Side-chain replacements in a nanobody against a PemK-like toxin

The target was a PemK-like, MazF-like toxin of a type II toxin-antitoxin system from Lachnospiraceae.

Target sequence: MVSQGEIIKVEGIKNHLLVVSRDIINENEVCIVIPLSNNFSESVTHIKNSFSKDLLITEQLRYIDLNTRFYKKLGTLPLNEMQNIIDVIQGLFDIL

Starting nanobody, numbered sequentially along the chain: QVQLQESGGGSVQAGGSLRLSCVASGSSFSAIDMDWYRQAPGKQRELVAGIRDRGRAQYGDFVKGRFTISRDNAKNTVYLQMDSLKPEDTAVYYCAATGRTEDGRYTEYWGHGTQVTVSS

Co-folded model of the target and the binder:
């Protein structure tokens, strides 16, 4: 299975992906991810990371069924970066 | 330094079986994922089977239940049981292992390959 904070490459998907879902979801070989992309400018929701020069596009959440796709694990982000990323994602759904 | 050593290749007749082994060696190395790939002359390398650190296996579509991947984490060893072999399975078979490096990156290590030849 994949773990929260892992960067992965999934067959048939161009971008590298960051796993943002918790293990309670991931243990079924599914996950929720956000892409690393160079197609966007830095912003409040398009944020830097220690893995690559590409930005994390936090609003582009995607569900992936890994039972039907090959994937490779590429690395992990530090916990402090993951905490910030999750805070940004949570902010997308705030009700003010 | 991490090294991968494949073994168990050889020549068999169609319908026969082979069991490939791959041992990963190196000080303090523990593989996250281990995979088998193959490459026939003039073709691109293709995934045969992969096994994750929790033992879940994935197979290429062409396998169709004929191959079984397994691992022994205590020995850093991956196995590929190949049954009902066909001439189109003739290829060099490569072992690959994914390991952690410093700075949160993962690195993929490759073996030198072992020849499998299936005659009709």
């Amino acid at each position: 299975m994949v773990s929260q904070g892992e960067i992965i490459k999934v067959e048939g998907i161009k971008n590298h992906l960051l796993v943002v879902s918790r293990d309670i979801i991931n243990e079924n070989e599914v996950c929720i991810v956000i892409p690393l992309s160079n197609n966007f400018s830095e912003s409040v929701t398009h944020i830097k990371n220690s893995f690559s020069k590409d930005l994390l596009i936090t609003e582009q959440l995607r569900y992936i069924d890994l039972n039907t796709r090959f994937y490779k694990k590429l690395g992990t982000l530090p916990l402090n970066e993951m905490q910030n990323i999750i805070d940004v994602i949570q902010g997308l759904f705030d009700i003010l | 330094q991490v090294q991968l050593q494949e073994s168990g290749g050889g020549s068999v007749q169609a319908g026969g079986s082979l069991r490939l082994s791959c041992v990963a060696s190196g000080s303090s190395f523990s593989a996250i994922d281990m995979d088998w790939y193959r490459q026939a002359p003039g073709k691109q390398r293709e995934l045969v089977a992969g096994i994750r650190d929790r033992g879940r296996a994935q197979y290429g579509d062409f396998v169709k239940g004929r191959f079984t991947i397994s691992r022994d984490n205590a020995k850093n060893t991956v196995y590929l049981q190949m049954d009902s072999l066909k001439p189109e399975d003739t290829a060099v078979y490569y072992c690959a292992a994914t390991g952690r490096t410093e700075d949160g990156r993962y690195t993929e290590y490759w073996g030198h390959g072992t020849q499998v030849t299936v005659s009709s």

All structures and outcomes here were computed, so each verdict rests on a prediction and not on a laboratory measurement.

Trial 1. The D35K variant was predicted to engage the target less strongly than the starting nanobody, which remained the working design. Binder D35, in CDR1, had formed a salt bridge with target K72. The variant could not be placed reliably on the target, but the charge reversal suggested a cause: a lysine here would remove an attraction and set two positive groups near each other.

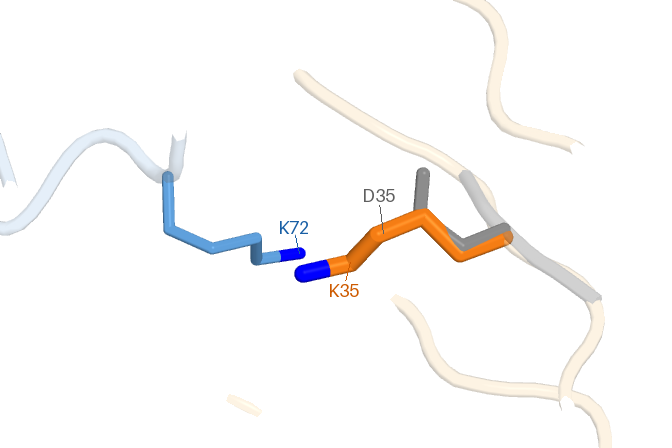
D35K overlaid on the earlier design's pose near target K72, with the old side chain gray, the new one orange and the target's residues blue. Only one of the repeated predictions is pictured each time, with dashes for its possible hydrogen bonds; the text goes by what most predictions agree on, which may be fewer bonds.

Trial 2. The R54W variant probably bound less strongly, according to the prediction, and was dropped. Binder R54, in CDR2, had rested against M1 at the target's N-terminus. Tryptophan often pairs well with methionine, but its rigid rings may have fitted less easily than the flexible arginine. The modelled complex was too uncertain to confirm this.

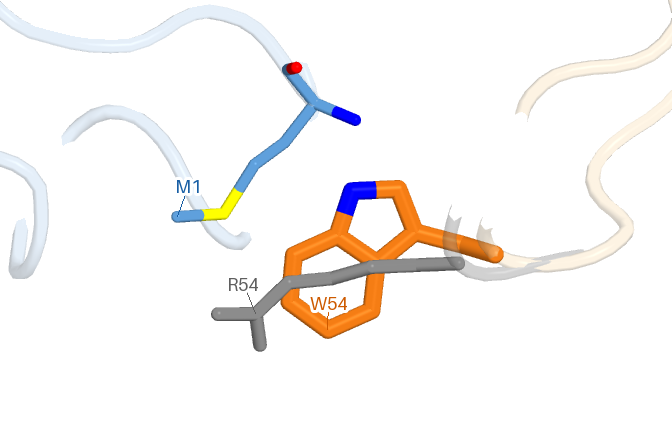
R54W beside target M1.

Trial 3. For T98Q, the computation gave weaker binding, and threonine was retained. Binder T98, in CDR3, had made a hydrogen bond to target K72. Glutamine can also accept such a bond, but carries its polar group farther from the backbone. No dependable pose emerged, so a mismatch in reach was only a possible explanation.

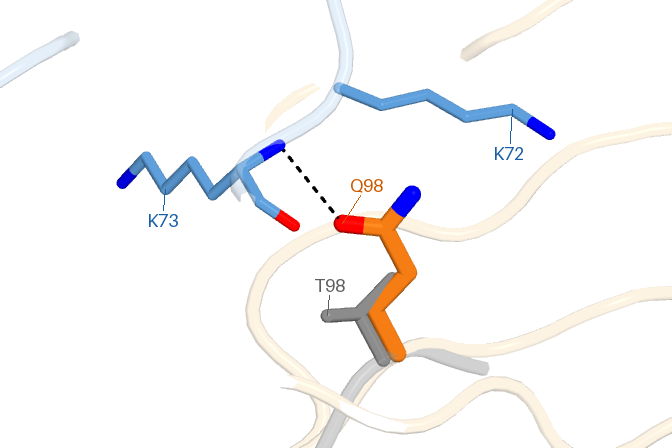
T98Q with target K72 and K73.

Trial 4. With R56T in the binder, the complex was expected to be more stable. In CDR2, R56 had lain against target E29 and N67, forming a salt bridge with the former and a hydrogen bond with the latter. Threonine gave up N67 but still touched E29, now through a hydrogen bond. The contacts alone did not explain the gain, although a short side chain may have cost less to immobilize. R56T entered the working design.

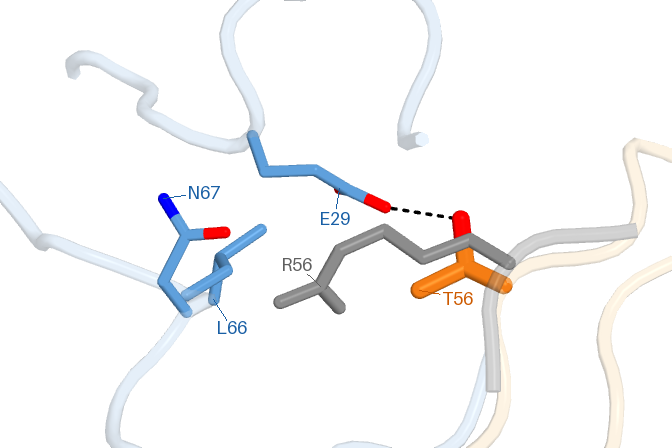
R56T with target E29, L66 and N67.

Trial 5. D35F/R54N/T98P was predicted to impair binding severely and was discarded. Binder D35 had been paired with target K72, R54 had leaned on M1, and T98 had only grazed K72 and K73 in this working design. Phenylalanine removed the negative charge, asparagine shortened the side chain at 54, and proline constrained the backbone. The variant had no trustworthy pose, and the loss could not be assigned to one replacement.

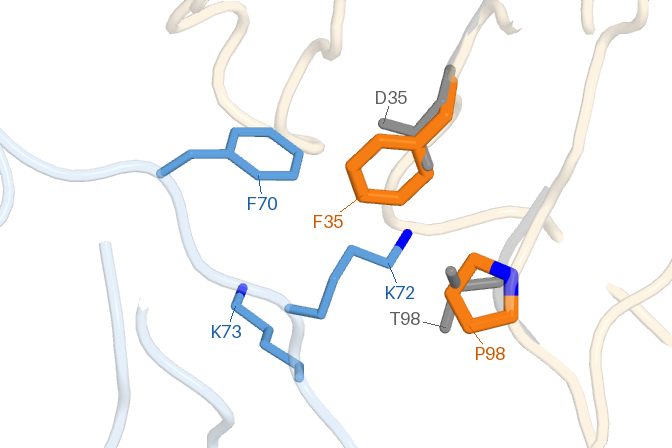
D35F and T98P overlaid on the earlier design's pose, with target F70, K72 and K73.

Trial 6. The I32K/D35S/R105Y variant was modelled as engaging the target far less strongly than the working design, which stayed unchanged. Binder I32 had lightly touched target K73, while R105 in CDR3 had lain against F51 and hydrogen-bonded to its backbone. The variant's position was unresolved. Adding a lysine near K73 while removing the D35 salt bridge to K72 plausibly made a poor electrostatic match, though R105Y could also have contributed.

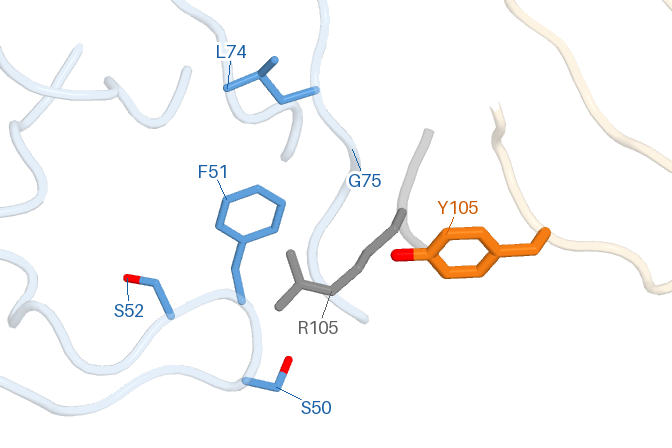
R105Y overlaid on the earlier design's pose, with target S50, F51, S52, L74 and G75.

Trial 7. The R52V/Y106F/E108D variant probably bound far less strongly, by the computed comparison, and was rejected. Binder R52 had contacted target Y71 and hydrogen-bonded to its backbone. Y106 had lain along target K73 to G75 with a hydrogen bond to E6, and E108 had formed a salt bridge with K72. Valine and phenylalanine lacked the side-chain groups for those hydrogen bonds, and aspartate had a shorter reach. With no reliable structure, their separate effects remained unknown.

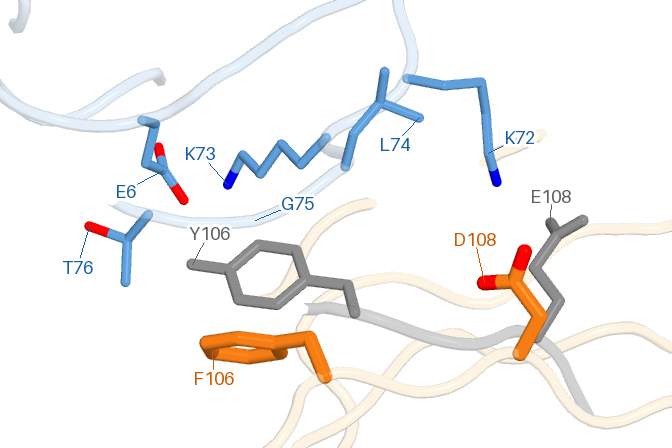
Y106F and E108D overlaid on the earlier design's pose, with target E6 and K72 through T76.

Trial 8. Much weaker binding was computed for D33N/D35I/R105S, and it was set aside. In the working design, binder D33 and D35 had formed salt bridges with target K73 and K72, respectively. Both charges were removed, and serine was probably too short to reproduce the contact of R105 with target F51. No pose was well supported, but the result was consistent with a need for acidic partners opposite these lysines.

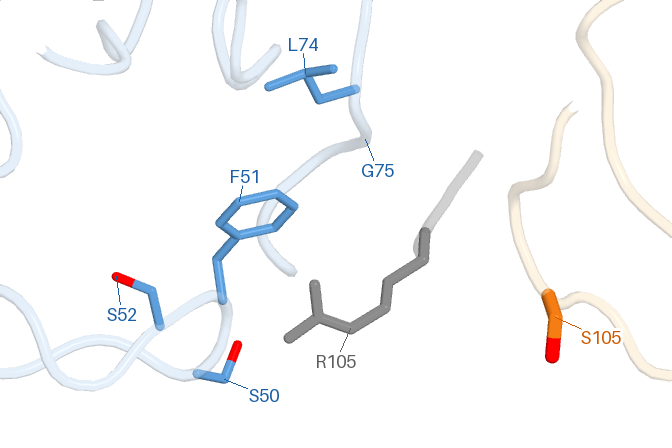
R105S overlaid on the earlier design's pose, with target S50, F51, S52, L74 and G75.

Trial 9. Once the binder acquired Q58F, the complex was predicted to be more stable. Binder Q58, in CDR2, had touched target F70 and hydrogen-bonded to the backbone of R69. Phenylalanine lost that bond but spread its contact across L66, R69, F70 and Y71. Binder R100 also came to rest against target T76. A broad ring probably suited this partly aromatic patch better than an amide, and Q58F was carried forward.

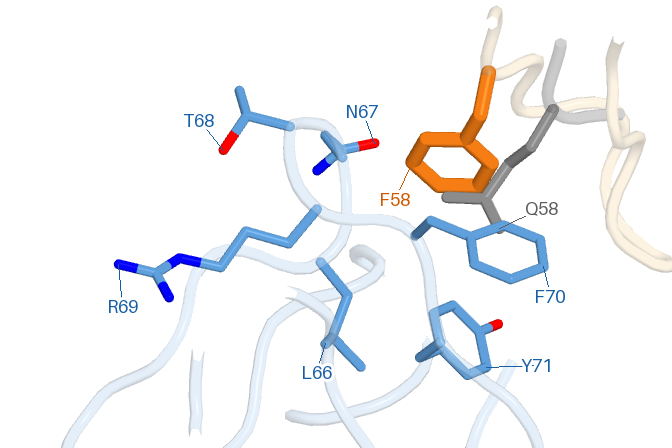
Q58F with target L66 through Y71.

Trial 10. T98N was expected to impair binding greatly and was not kept. The hydroxyl of binder T98 had hydrogen-bonded to target K72 in the working design, whereas the variant gave no credible arrangement. Like glutamine before it, asparagine offered an amide in place of a compact, branched alcohol. Polarity alone appeared insufficient at this position.

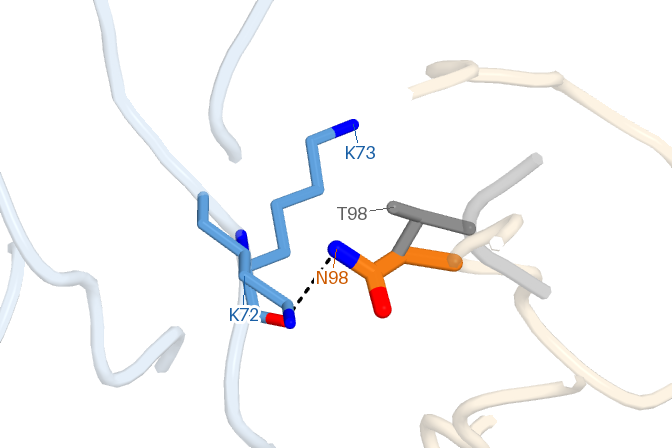
T98N with target K72 and K73.

Trial 11. The F58Y/R100K/G104S variant engaged the target more strongly in the prediction and became the working design. Binder Y58 kept the ring contacts with target R69, F70 and Y71, and made a hydrogen bond to the backbone of L66. In CDR3, K100 only brushed target T76, where arginine had made fuller contact, and S104 preserved the backbone-to-backbone hydrogen bond with T76. The tyrosine hydroxyl was a plausible source of the gain, but this trial did not isolate it.

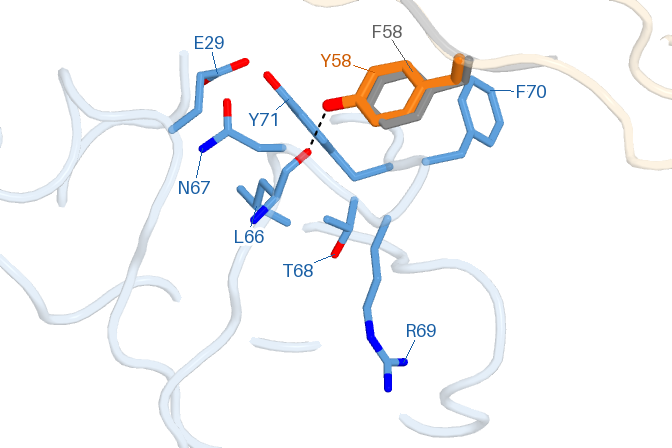
F58Y with target E29 and L66 through Y71.

Trial 12. The Y106N variant probably bound far less strongly, as modelled, and tyrosine stayed. Binder Y106 had lain against target E6, K73, L74 and G75, with a side-chain hydrogen bond to E6 and a backbone-to-backbone bond with L74. The variant could not be positioned with any certainty. Asparagine could in principle keep the backbone bond, so the loss pointed to the ring's surface and the reach of its hydroxyl.

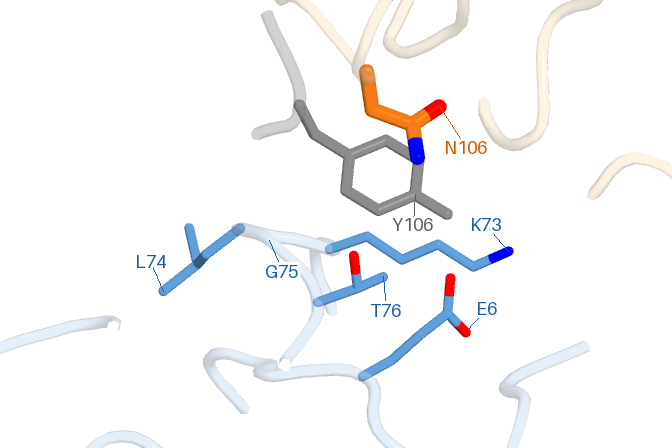
Y106N overlaid on the earlier design's pose, with target E6 and K73 through T76.

Trial 13. For T56K/K100R/Y106N, the computed binding was much weaker, and the working design stood. Binder T56 had hydrogen-bonded to target E29, K100 had scarcely met T76, and Y106 had covered the strand around L74. No convincing pose was obtained. Y106N alone had already caused a large predicted loss, so the result said little about the other replacements except that they did not rescue it.

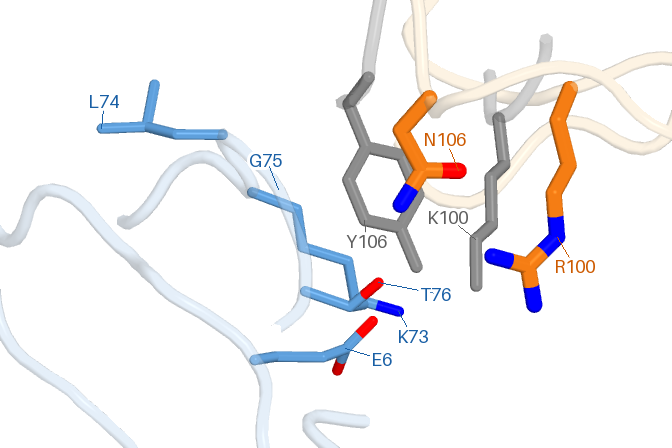
Y106N and K100R overlaid on the earlier design's pose, with target E6 and K73 through T76.

Trial 14. With S104G, the complex was expected to be about as stable as before, and serine was left in place. Both residues made the same backbone-to-backbone hydrogen bond with target T76, which required no side chain. This reversion suggested that the gain in trial 11 had come mainly from F58Y, R100K or the two together.

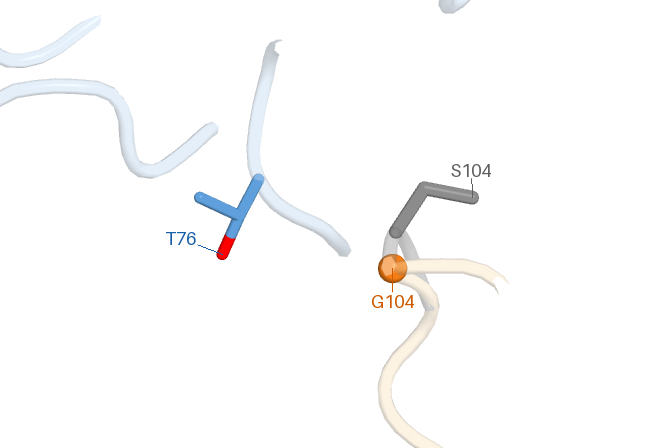
S104G beside target T76.

Trial 15. T98N, now on the newer working design, was predicted to impair binding severely and was again discarded. Binder N98 hydrogen-bonded to the backbone of target K73, in place of the threonine's bond to K72. Binder R52 lost its contact with F70 and shifted its hydrogen bonding from the backbone of Y71 to those of L66 and R69. Binder T56 lost its bond to target E29, and binder D53 moved near that like-charged residue. A small change in shape thus appeared to disturb the fit as far away as CDR2.

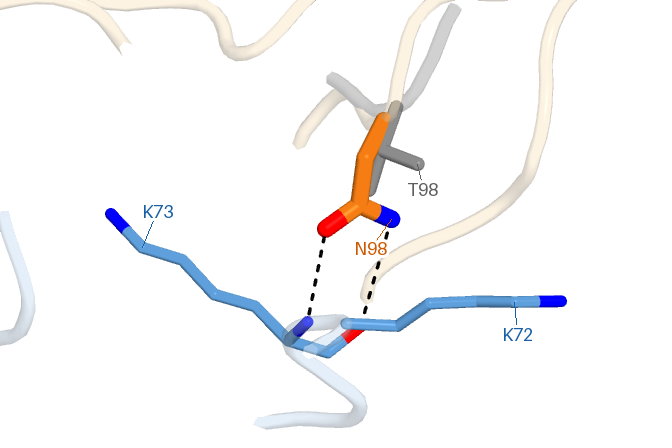
T98N in the newer working design, with target K72 and K73.

Trial 16. The D33Y variant was computed to engage the target far less strongly than the working design and was not adopted. Binder D33, in CDR1, had only skimmed target Y71 and K73, and the variant's pose was uncertain, so the contacts did not account for so large a loss. Tyrosine may have crowded the site or removed a useful charge near K73, with which D33 had earlier formed a salt bridge.

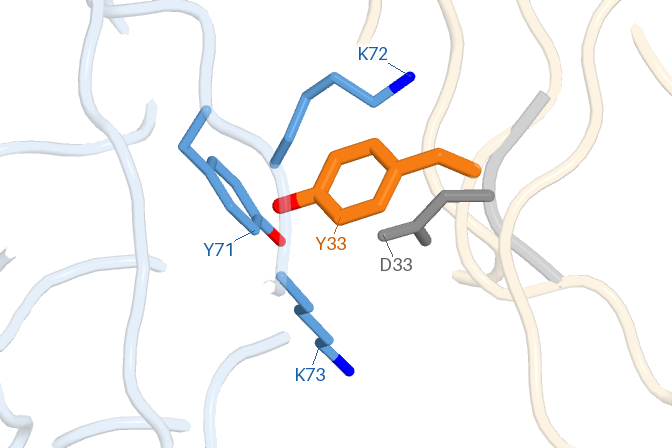
D33Y overlaid on the earlier design's pose, with target Y71, K72 and K73.

Trial 17. The R105K variant probably bound about as strongly, according to the prediction, and arginine was retained. Binder R105 had rested on target F51 and hydrogen-bonded to its backbone, whereas lysine only brushed L74 and G75. Elsewhere, binder T56 settled against target E29, and E108 lost its close packing with K72. The F51 contact therefore seemed dispensable, at least when a long, positive side chain remained.

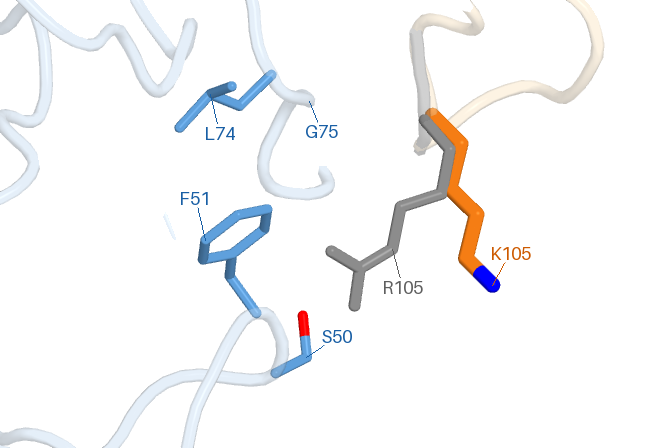
R105K with target S50, F51, L74 and G75.

The best design overall came from trial 11 and differed from the start by R56T/Q58Y/R100K/G104S. It was predicted to bind far more strongly than the starting nanobody, with a confidently modelled interface.

Final sequence: QVQLQESGGGSVQAGGSLRLSCVASGSSFSAIDMDWYRQAPGKQRELVAGIRDRGTAYYGDFVKGRFTISRDNAKNTVYLQMDSLKPEDTAVYYCAATGKTEDSRYTEYWGHGTQVTVSS

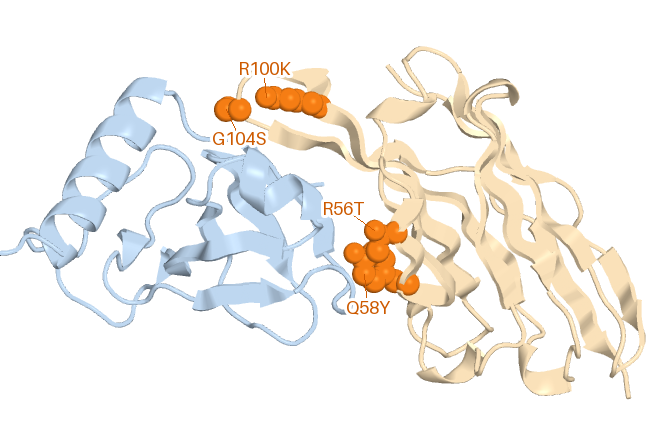
The whole final complex, with the target pale blue, the binder pale orange and the side chains that differ from the start as orange spheres.

The predictions favored a binder that read the target strand from Y71 to T76 and the loop preceding it. Target K72 was best served by acidic D35 and E108 together with the compact hydroxyl of T98, while D33 was worth keeping near K73. Binder position 106 called for tyrosine, with its ring along the strand and its hydroxyl at target E6. Position 58 favored an aromatic ring against target R69 to Y71, with tyrosine also reaching the backbone of L66. Threonine was preferred to arginine at 56, opposite target E29. Arginines remained at 52, against target F70 and Y71, and at 54, against M1, although 52 was never varied alone.

The models tolerated glycine or serine at binder position 104, where the backbone made the contact, and lysine or arginine at 105. They disfavored a positive charge at 35, amides at 98, tyrosine at 33, tryptophan at 54 and asparagine at 106.